Nanobody design against a Verrucomicrobia potassium transporter component

A valine on the C-terminal helix of the target sequence marks this site, offering a small hydrophobic surface among charged neighbours. The target is the potassium transporter peripheral membrane component of Verrucomicrobia bacterium ADurb.Bin070, possibly a single domain of it, and the binder is a 114-residue nanobody. All structures here are computed, and every reported effect on binding comes from a calculated interface score rather than an experiment.

Target sequence: MLTKEVETDPAESAADLLDIHTERLKVRGGSSVCGQSLRAINLRARVGASVIGIERQGATQVNPTADDTLEAGDVVLVLGDDEQIERTRVLLA

Starting nanobody: DVQLQESGGGLVQAGGSLRLSCAASGSFLNYFNVGWWRQAPGKEREFVARIFRGSNPGLADSVKGRFTISIDSAENTLALQMNRLKPEDTAVYYCFALGRRLYWGQGTQVTVSS

In silico complex, binder last:
């Protein structure tokens, strides 16, 4: 009887288990975050998500710094799981 | 953990008023962002109003001048006063509280007939 060990790719398994994705979330005009720096918003500590980009007036800033601010009408590229993204959506409204 | 319970929904004619209330099992003061979202049939949930700690209340443009949000700390209730209601305001209204975690109520139906 022939037995075969099947090796699972750890990187593939980890990606499948994390259920992490990106979402584009708009900053509403009356949002409390308008004019606030990413440092002051502290999204990671408050909601657990990461800001990986800011789209403004058709241009995208990738990997924004902590001193970059959010303004009304910005589209924030957010990385996280479904719960983290939902918390961010509520925060940015 | 907090449990949120909405009340005050119902059927109302256009131009009428309703007052929604949200009771919480713990103090709303423990949350830096509390408020209301709504969801109409076949649409995504949308922001209505919030109170952010240390800031004036915020409202969606579609409801400014018609809706008012307030907290009664003594009663520990969050209220949404809805005046001059329109059929477009028909939706399930959800109370939320955002602190270390995000909590939602079960929703209350508001139906505005023309």
């Amino acid at each position: 009887m022939l037995t075969k060990e099947v090796e699972t790719d750890p990187a593939e398994s980890a990606a499948d288990l994390l259920d992490i994705h990106t979402e584009r979330l708009k900053v509403r005009g009356g949002s409390s975050v308008c004019g606030q720096s990413l440092r002051a918003i502290n999204l990671r500590a408050r909601v657990g998500a990461s800001v990986i980009g800011i789209e403004r007036q058709g241009a995208t800033q990738v990997n924004p710094t902590a001193d970059d601010t959010l303004e009304a009408g910005d589209v924030v590229l957010v990385l996280g799981d479904d719960e983290q993204i939902e918390r961010t959506r509520v925060l940015l409204a | 953990d907090v449990q949120l319970q909405e009340s005050g929904g119902g059927l109302v004619q256009a131009g009428g008023s309703l007052r929604l209330s949200c009771a919480a099992s713990g103090s709303f003061l423990n949350y830096f962002n509390v408020g209301w979202w709504r969801q109409a049939p076949g649409k995504e949930r949308e922001f209505v109003a919030r109170i952010f700690r240390g800031s004036n209340p915020g409202l969606a443009d579609s409801v400014k001048g018609r809706f008012t949000i307030s907290i009664d700390s003594a009663e520990n209730t969050l209220a949404l006063q809805m005046n001059r209601l329109k059929p477009e305001d028909t939706a399930v209204y959800y109370c939320f509280a955002l602190g270390r975690r995000l909590y939602w109520g079960q929703g209350t139906q508001v139906t505005v007939s023309s």

Numbering runs sequentially along each chain and follows no antibody scheme. The valine is the target's Val90, and in the starting model five nanobody residues rest against it: Trp37 and Trp104 of the framework, and Phe96, Leu98 and Leu102 of CDR3. The same helix carries the target's Glu86, Arg87 and Leu91. The nanobody's CDR2 meets a target loop around Gly30 and Ser32, while its Phe32, in CDR1, lies against the target's Arg46. Each design mutates the parent sequence, meaning the best nanobody so far, and is compared with it.

Design 1 changes leucine 59 to glutamate in CDR2, along with phenylalanine 96 to valine, leucine 98 to tyrosine and leucine 102 to histidine in CDR3. The modelled interface deteriorates. In the parent, the backbone of Leu59 hydrogen-bonds to the target's Arg28, and the three CDR3 residues together cover the target's Glu86, Arg87, Val90 and Leu91. The variant has no reliable pose, so its contacts are unknown. Shrinking one hydrophobic side chain and making two others more polar may spoil the fit around Val90, but no single mutation can be blamed.

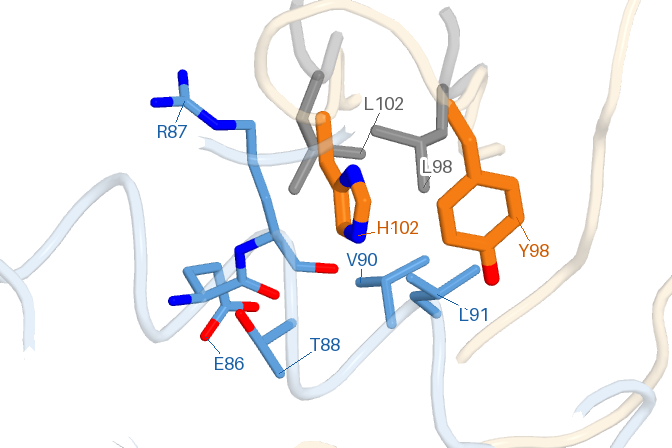
Leucine 102 to histidine and leucine 98 to tyrosine, overlaid on the parent's pose near the target's Glu86, Arg87, Val90 and Leu91, with old side chains gray, new ones orange and target residues blue. Only one of the repeated predictions is pictured each time, with dashes for its possible hydrogen bonds; a bond that most other predictions lack is treated as absent in the text.

Design 2 combines arginine 50 to lysine and phenylalanine 52 to leucine in CDR2 with phenylalanine 96 to leucine and leucine 98 to isoleucine in CDR3. It is inferior by the score, and its placement is uncertain. The parent's Arg50 hydrogen-bonds to the target's Ser32 and to the backbone of Gly30 and Ala93, while its Phe52 rests on the target's Ser32 and Leu91. These swaps look conservative, yet lysine has fewer hydrogen-bond donors than arginine, two aromatic rings disappear, and isoleucine branches differently from leucine. Any of these differences could matter.

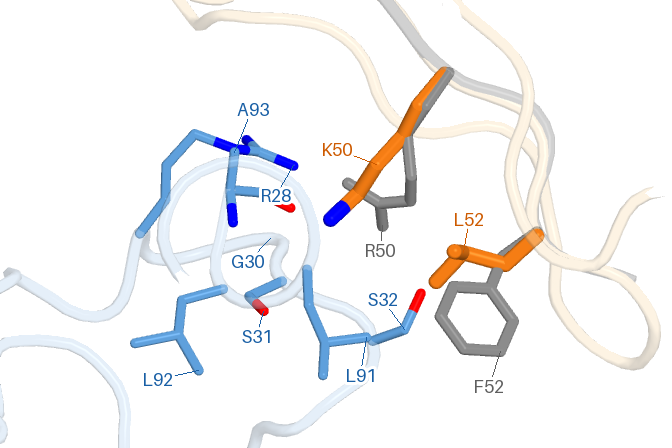
Arginine 50 to lysine and phenylalanine 52 to leucine, overlaid on the parent's pose beside the target's Gly30, Ser32, Leu91 and Ala93.

Design 3 mutates only leucine 102 to tyrosine, and it underperforms in silico. The leucine lies across the target's Glu86, Arg87 and Val90, where it can meet both the valine and the carbon stems of the charged side chains. The tyrosine variant cannot be placed with confidence; perhaps a long, rigid ring fits this stretch of helix poorly.

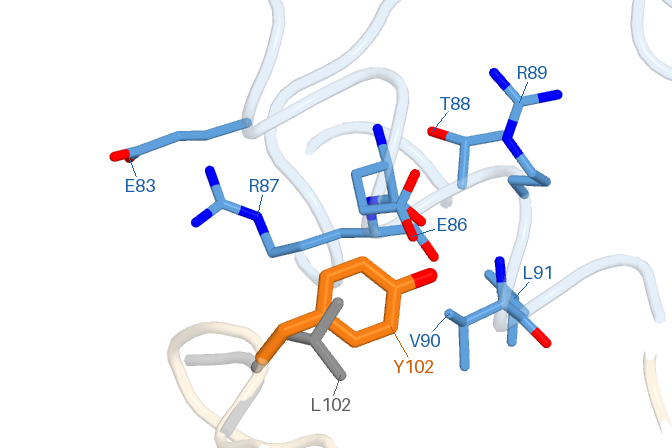
Leucine 102 to tyrosine, set on the parent's pose near the target's Glu86, Arg87 and Val90.

With glycine 99 to alanine in CDR3, design 4 is inferior by the score and yields no dependable pose. The glycine only grazes the target's Arg46, so the contacts do not explain the result. An effect on the shape of the loop is possible.

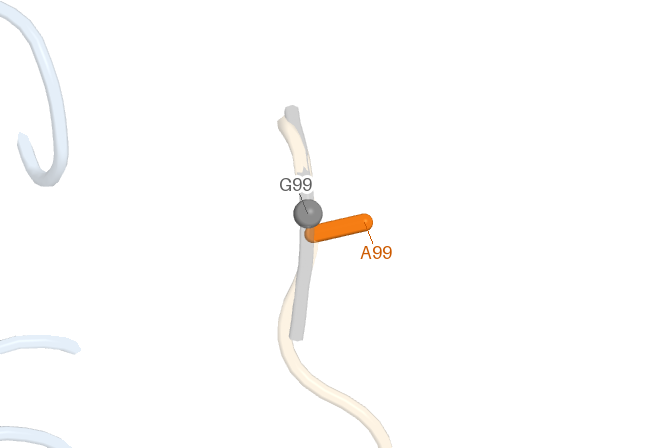
Glycine 99 to alanine, with no target residue close enough to draw.

Design 5 takes glycine 58 to valine in CDR2, and the modelled interface deteriorates. The glycine has no lasting contact with the target, and the variant's position is unresolved. The neighbouring Leu59 does use its backbone to reach the target's Arg28, so a branched side chain might disturb that segment.

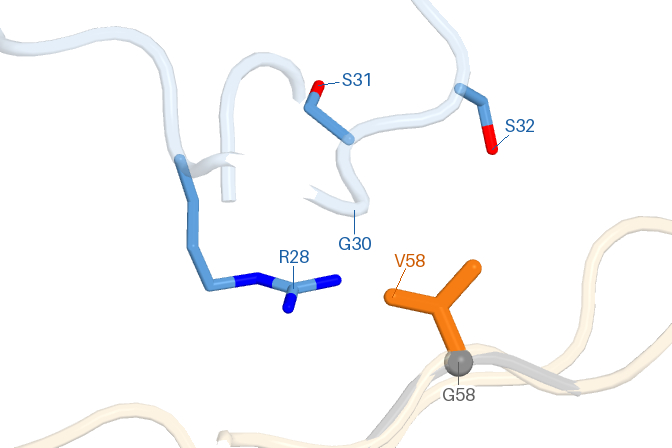
Glycine 58 to valine, overlaid on the parent's pose near the target's Arg28, Gly30, Ser31 and Ser32.

Design 6, arginine 50 to proline, underperforms in silico and has no trustworthy pose. Proline removes a positive charge that sits close to the target's Arg28, but it cannot donate the arginine's hydrogen bonds to the target's Gly30, Ser32 and Ala93, and it constrains the backbone. Those costs probably outweigh any relief from repulsion.

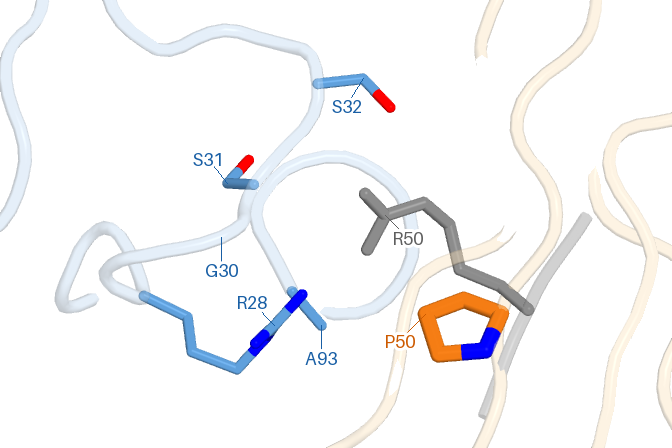
Arginine 50 to proline, set on the parent's pose beside the target's Arg28, Gly30, Ser32 and Ala93.

Design 7 tests leucine 102 to histidine alone. It is inferior by the score, again without a well-defined pose. Histidine is smaller than tyrosine, but both put a flat ring with polar atoms where leucine meets the target's Glu86, Arg87 and Val90. Together they suggest that this spot suits an aliphatic side chain.

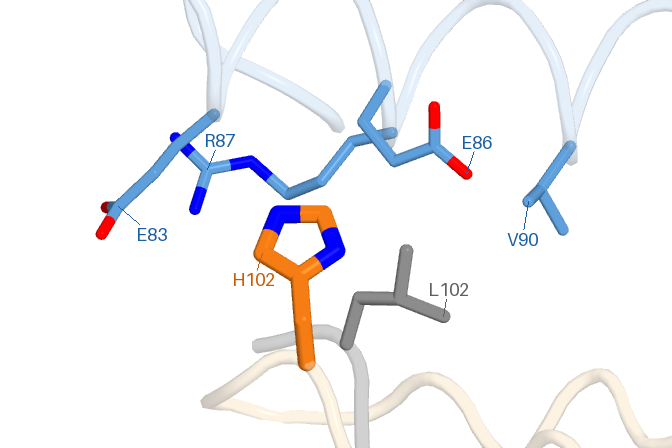
Leucine 102 to histidine, overlaid on the parent's pose near the target's Glu86, Arg87 and Val90.

In design 8, asparagine 56 to aspartate in CDR2, the modelled interface improves. Neither side chain holds a steady contact with the target, so there is no direct explanation. Added negative charge may suit a site rich in arginines, or the mutation may settle the loop. This design becomes the parent sequence.

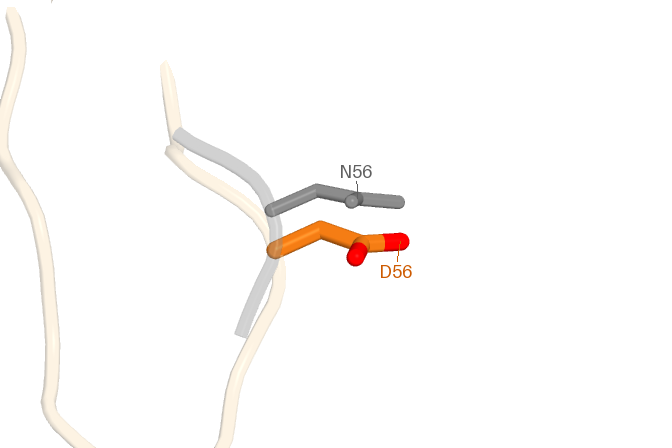
Asparagine 56 to aspartate, with no target residue near enough to show.

Design 9 brings together asparagine 33 to leucine in CDR1, arginine 53 to glutamate in CDR2, and glycine 99 to asparagine and arginine 101 to asparagine in CDR3. It outperforms its parent in silico by a wide margin. Where Asn33 only brushed the target's Val90 and Leu91, Leu33 packs against both. Arg53 had no stable partner, whereas Glu53 forms a salt bridge with the target's Arg46. Arg101 sat near the like charge of the target's Arg87, and Asn101 hydrogen-bonds to that residue instead. Asn99, like the glycine before it, makes only slight contact with the target's Arg46.

Nearby contacts shift too. The nanobody's Arg50 now packs against the target's Ser32 and loses its bond to the Ala93 backbone, Phe52 leaves the target's Leu91, and Leu98 leaves Val90. Better hydrophobic cover and better charge matching plausibly explain the gain, though it belongs to the four mutations as a group. All four pass into the new parent sequence.

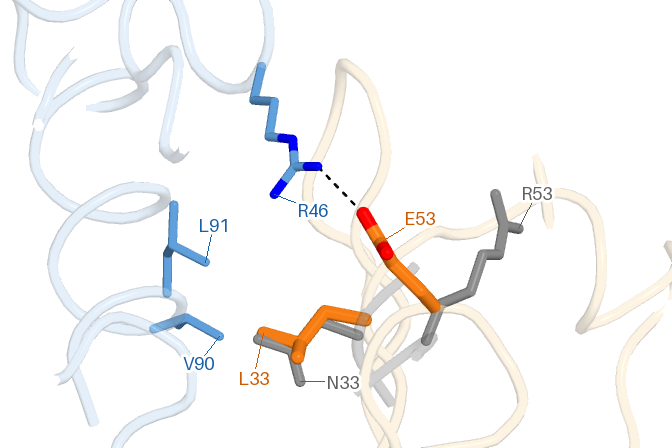
Asparagine 33 to leucine and arginine 53 to glutamate, with the target's Arg46, Val90 and Leu91.

Design 10 changes leucine 33 to methionine, arginine 50 to glutamine, glutamate 53 to tryptophan and leucine 102 to asparagine. The modelled interface deteriorates sharply, and no reliable pose emerges. The mutations remove the charge that pairs with the target's Arg46, shorten the side chain that reaches its Gly30 backbone, and alter two leucines that touch its Val90. Their separate effects cannot be told apart.

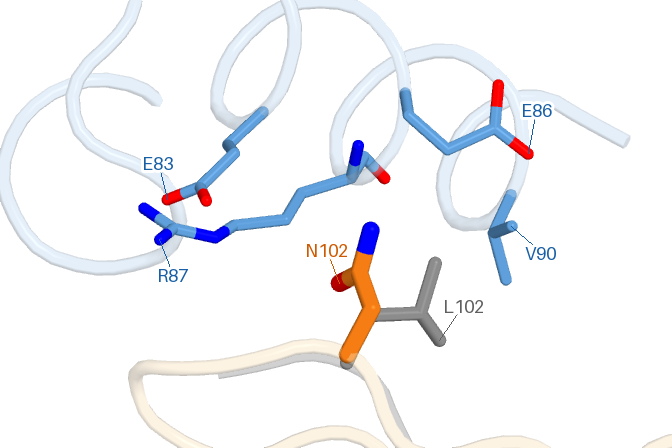
Leucine 102 to asparagine, overlaid on the parent's pose near the target's Glu86, Arg87 and Val90.

Design 11, phenylalanine 96 to tryptophan, is far inferior by the score. The phenylalanine sits on the target's Val90 among several other nanobody side chains. Tryptophan keeps the aromatic character but may be too bulky for that cluster, although the variant's pose is too uncertain to confirm crowding.

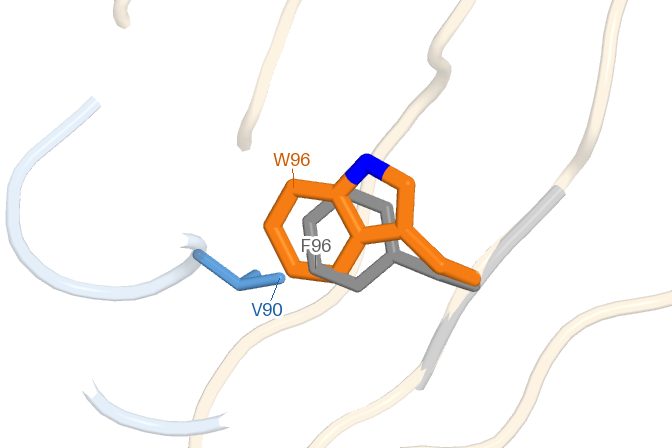
Phenylalanine 96 to tryptophan, set on the parent's pose next to the target's Val90.

Design 12 carries leucine 33 to isoleucine, glycine 54 to asparagine, proline 57 to isoleucine and asparagine 99 to aspartate. It underperforms in silico. Ile33 keeps the contact with the target's Leu91 but loses Val90. Positions 54 and 57 of CDR2 have no steady target contact before or after, and Asp99 still only skims the target's Arg46. The nanobody's Arg100 gains a hydrogen bond to the backbone of the target's Ala45. Reduced cover of Val90 is a plausible cause of the decline, but the other mutations may contribute.

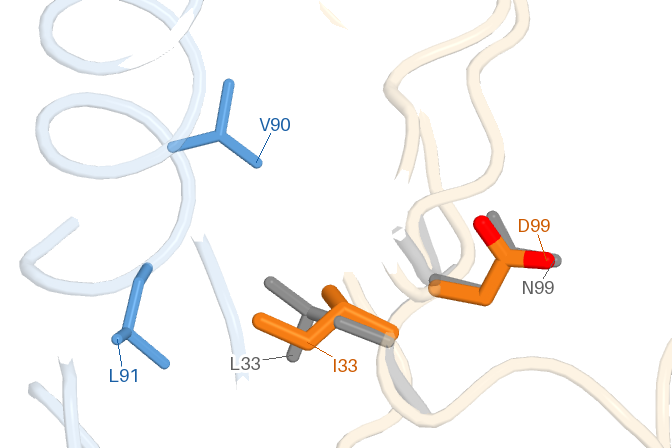
Leucine 33 to isoleucine and asparagine 99 to aspartate, with the target's Val90 and Leu91.

When design 13 mutates glutamate 53 to methionine, the modelled interface deteriorates greatly and the pose becomes doubtful. Methionine has a similar length but no charge, so it cannot form the salt bridge with the target's Arg46. As a lone mutation, it supports the view that this charge pair matters.

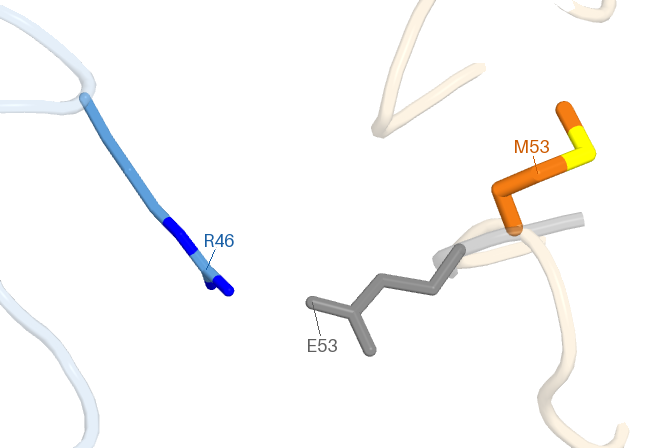
Glutamate 53 to methionine, overlaid on the parent's pose beside the target's Arg46.

Design 14, asparagine 99 to alanine, underperforms heavily in silico and cannot be placed reliably. The asparagine's marginal contact with the target's Arg46 does not account for so large a drop. Alanine has now fared worse than both glycine and asparagine here. Those two residues adopt unusual backbone angles more readily, so CDR3 may need such a turn at this position.

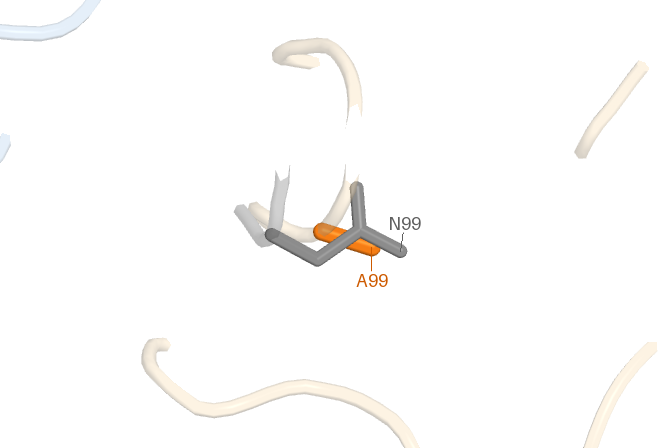
Asparagine 99 to alanine, set on the parent's pose, with no target residue close enough to draw.

Phenylalanine 52 to leucine makes design 15 far inferior by the score. The ring rests on the target's Ser32, which the leucine hardly reaches. The salt bridge from the neighbouring Glu53 to the target's Arg46 also disappears, suggesting that the ring helps hold CDR2 in position.

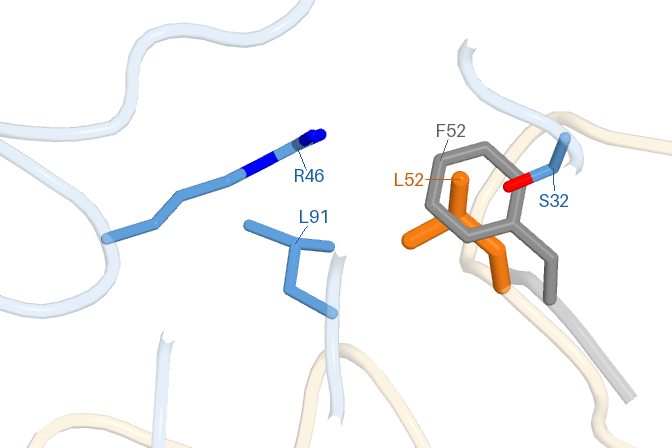
Phenylalanine 52 to leucine, with the target's Ser32, Arg46 and Leu91.

Design 16 tries phenylalanine 52 to methionine, and the modelled interface deteriorates markedly. Methionine keeps the contact with the target's Ser32 and adds one with Leu91, yet the bridge between the nanobody's Glu53 and the target's Arg46 is lost again. Both replacements share that loss, so supporting the bridge appears to matter more than extra local packing.

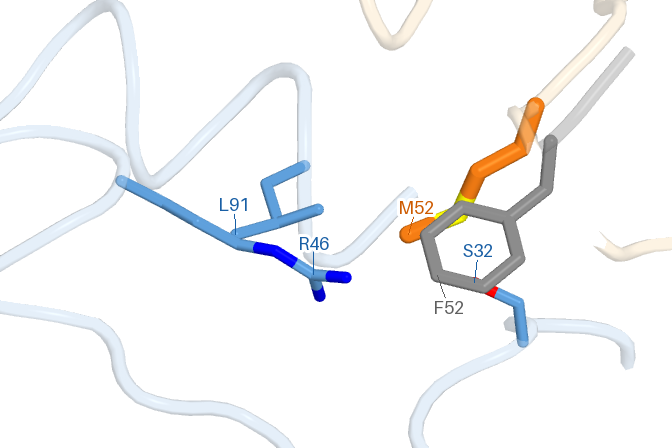
Phenylalanine 52 to methionine, with the target's Ser32, Arg46 and Leu91.

Design 17 makes glycine 54 to asparagine on its own and is superior by the score, so the mutation is kept. Neither residue touches the target consistently, and the contacts leave the gain unexplained; asparagine might steady the loop beside Glu53. The same mutation was part of design 12, which shows how a favorable change can be hidden by its companions.

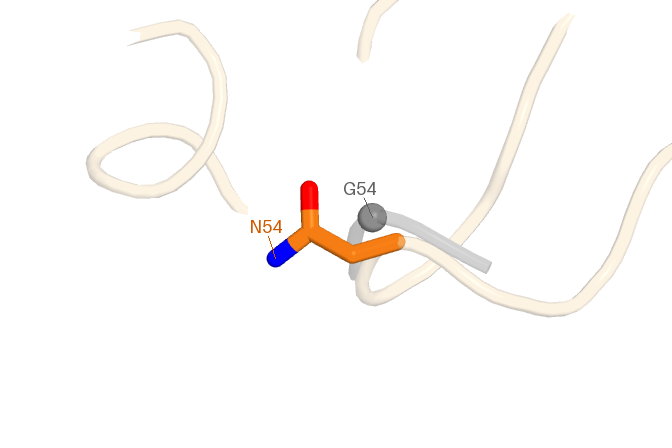
Glycine 54 to asparagine, with no target residue near enough to show.

Design 17 is the best overall, far superior to the starting nanobody by the score and with a confidently predicted interface. It carries asparagine 33 to leucine, arginine 53 to glutamate, glycine 54 to asparagine, asparagine 56 to aspartate, glycine 99 to asparagine and arginine 101 to asparagine.

Final nanobody: DVQLQESGGGLVQAGGSLRLSCAASGSFLNYFLVGWWRQAPGKEREFVARIFENSDPGLADSVKGRFTISIDSAENTLALQMNRLKPEDTAVYYCFALNRNLYWGQGTQVTVSS

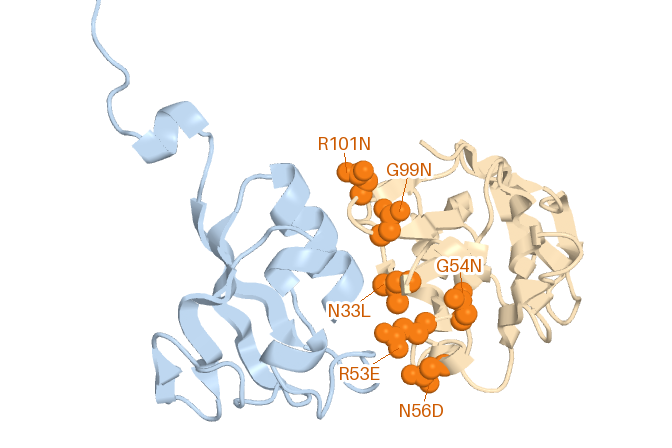
The whole final complex, with the target pale blue, the nanobody pale orange and the side chains that differ from the start as orange spheres.

The predictions favor a close-fitting hydrophobic cluster around the target's Val90, built from the nanobody's Leu33, Trp37, Phe96, Leu102 and Trp104. Leu33 also covers the target's Leu91, and Leu98 lies against the target's Val47 and Arg87. Shape appears to count as much as hydrophobicity: tryptophan at 96 and tyrosine or histidine at 102 each lower predicted binding on their own.

Around that cluster, the predictions favor complementary charges and hydrogen bonds. The target's Arg46 is best served by an acidic side chain at nanobody position 53, with Phe32 packed against the arginine and Phe52 apparently supporting the salt bridge. In the final model, the nanobody's Arg50 bonds to the target's Gly30 backbone, its Arg45 pairs with the target's Glu86, and the backbone of its Arg100 bonds to the target's Arg87. Asn54 and Asp56 are favored despite having no steady contact. The changes to avoid, by these predictions, are removing the charge at 53, replacing the ring at 52 with leucine or methionine, and introducing proline at 50, valine at 58 or alanine at 99.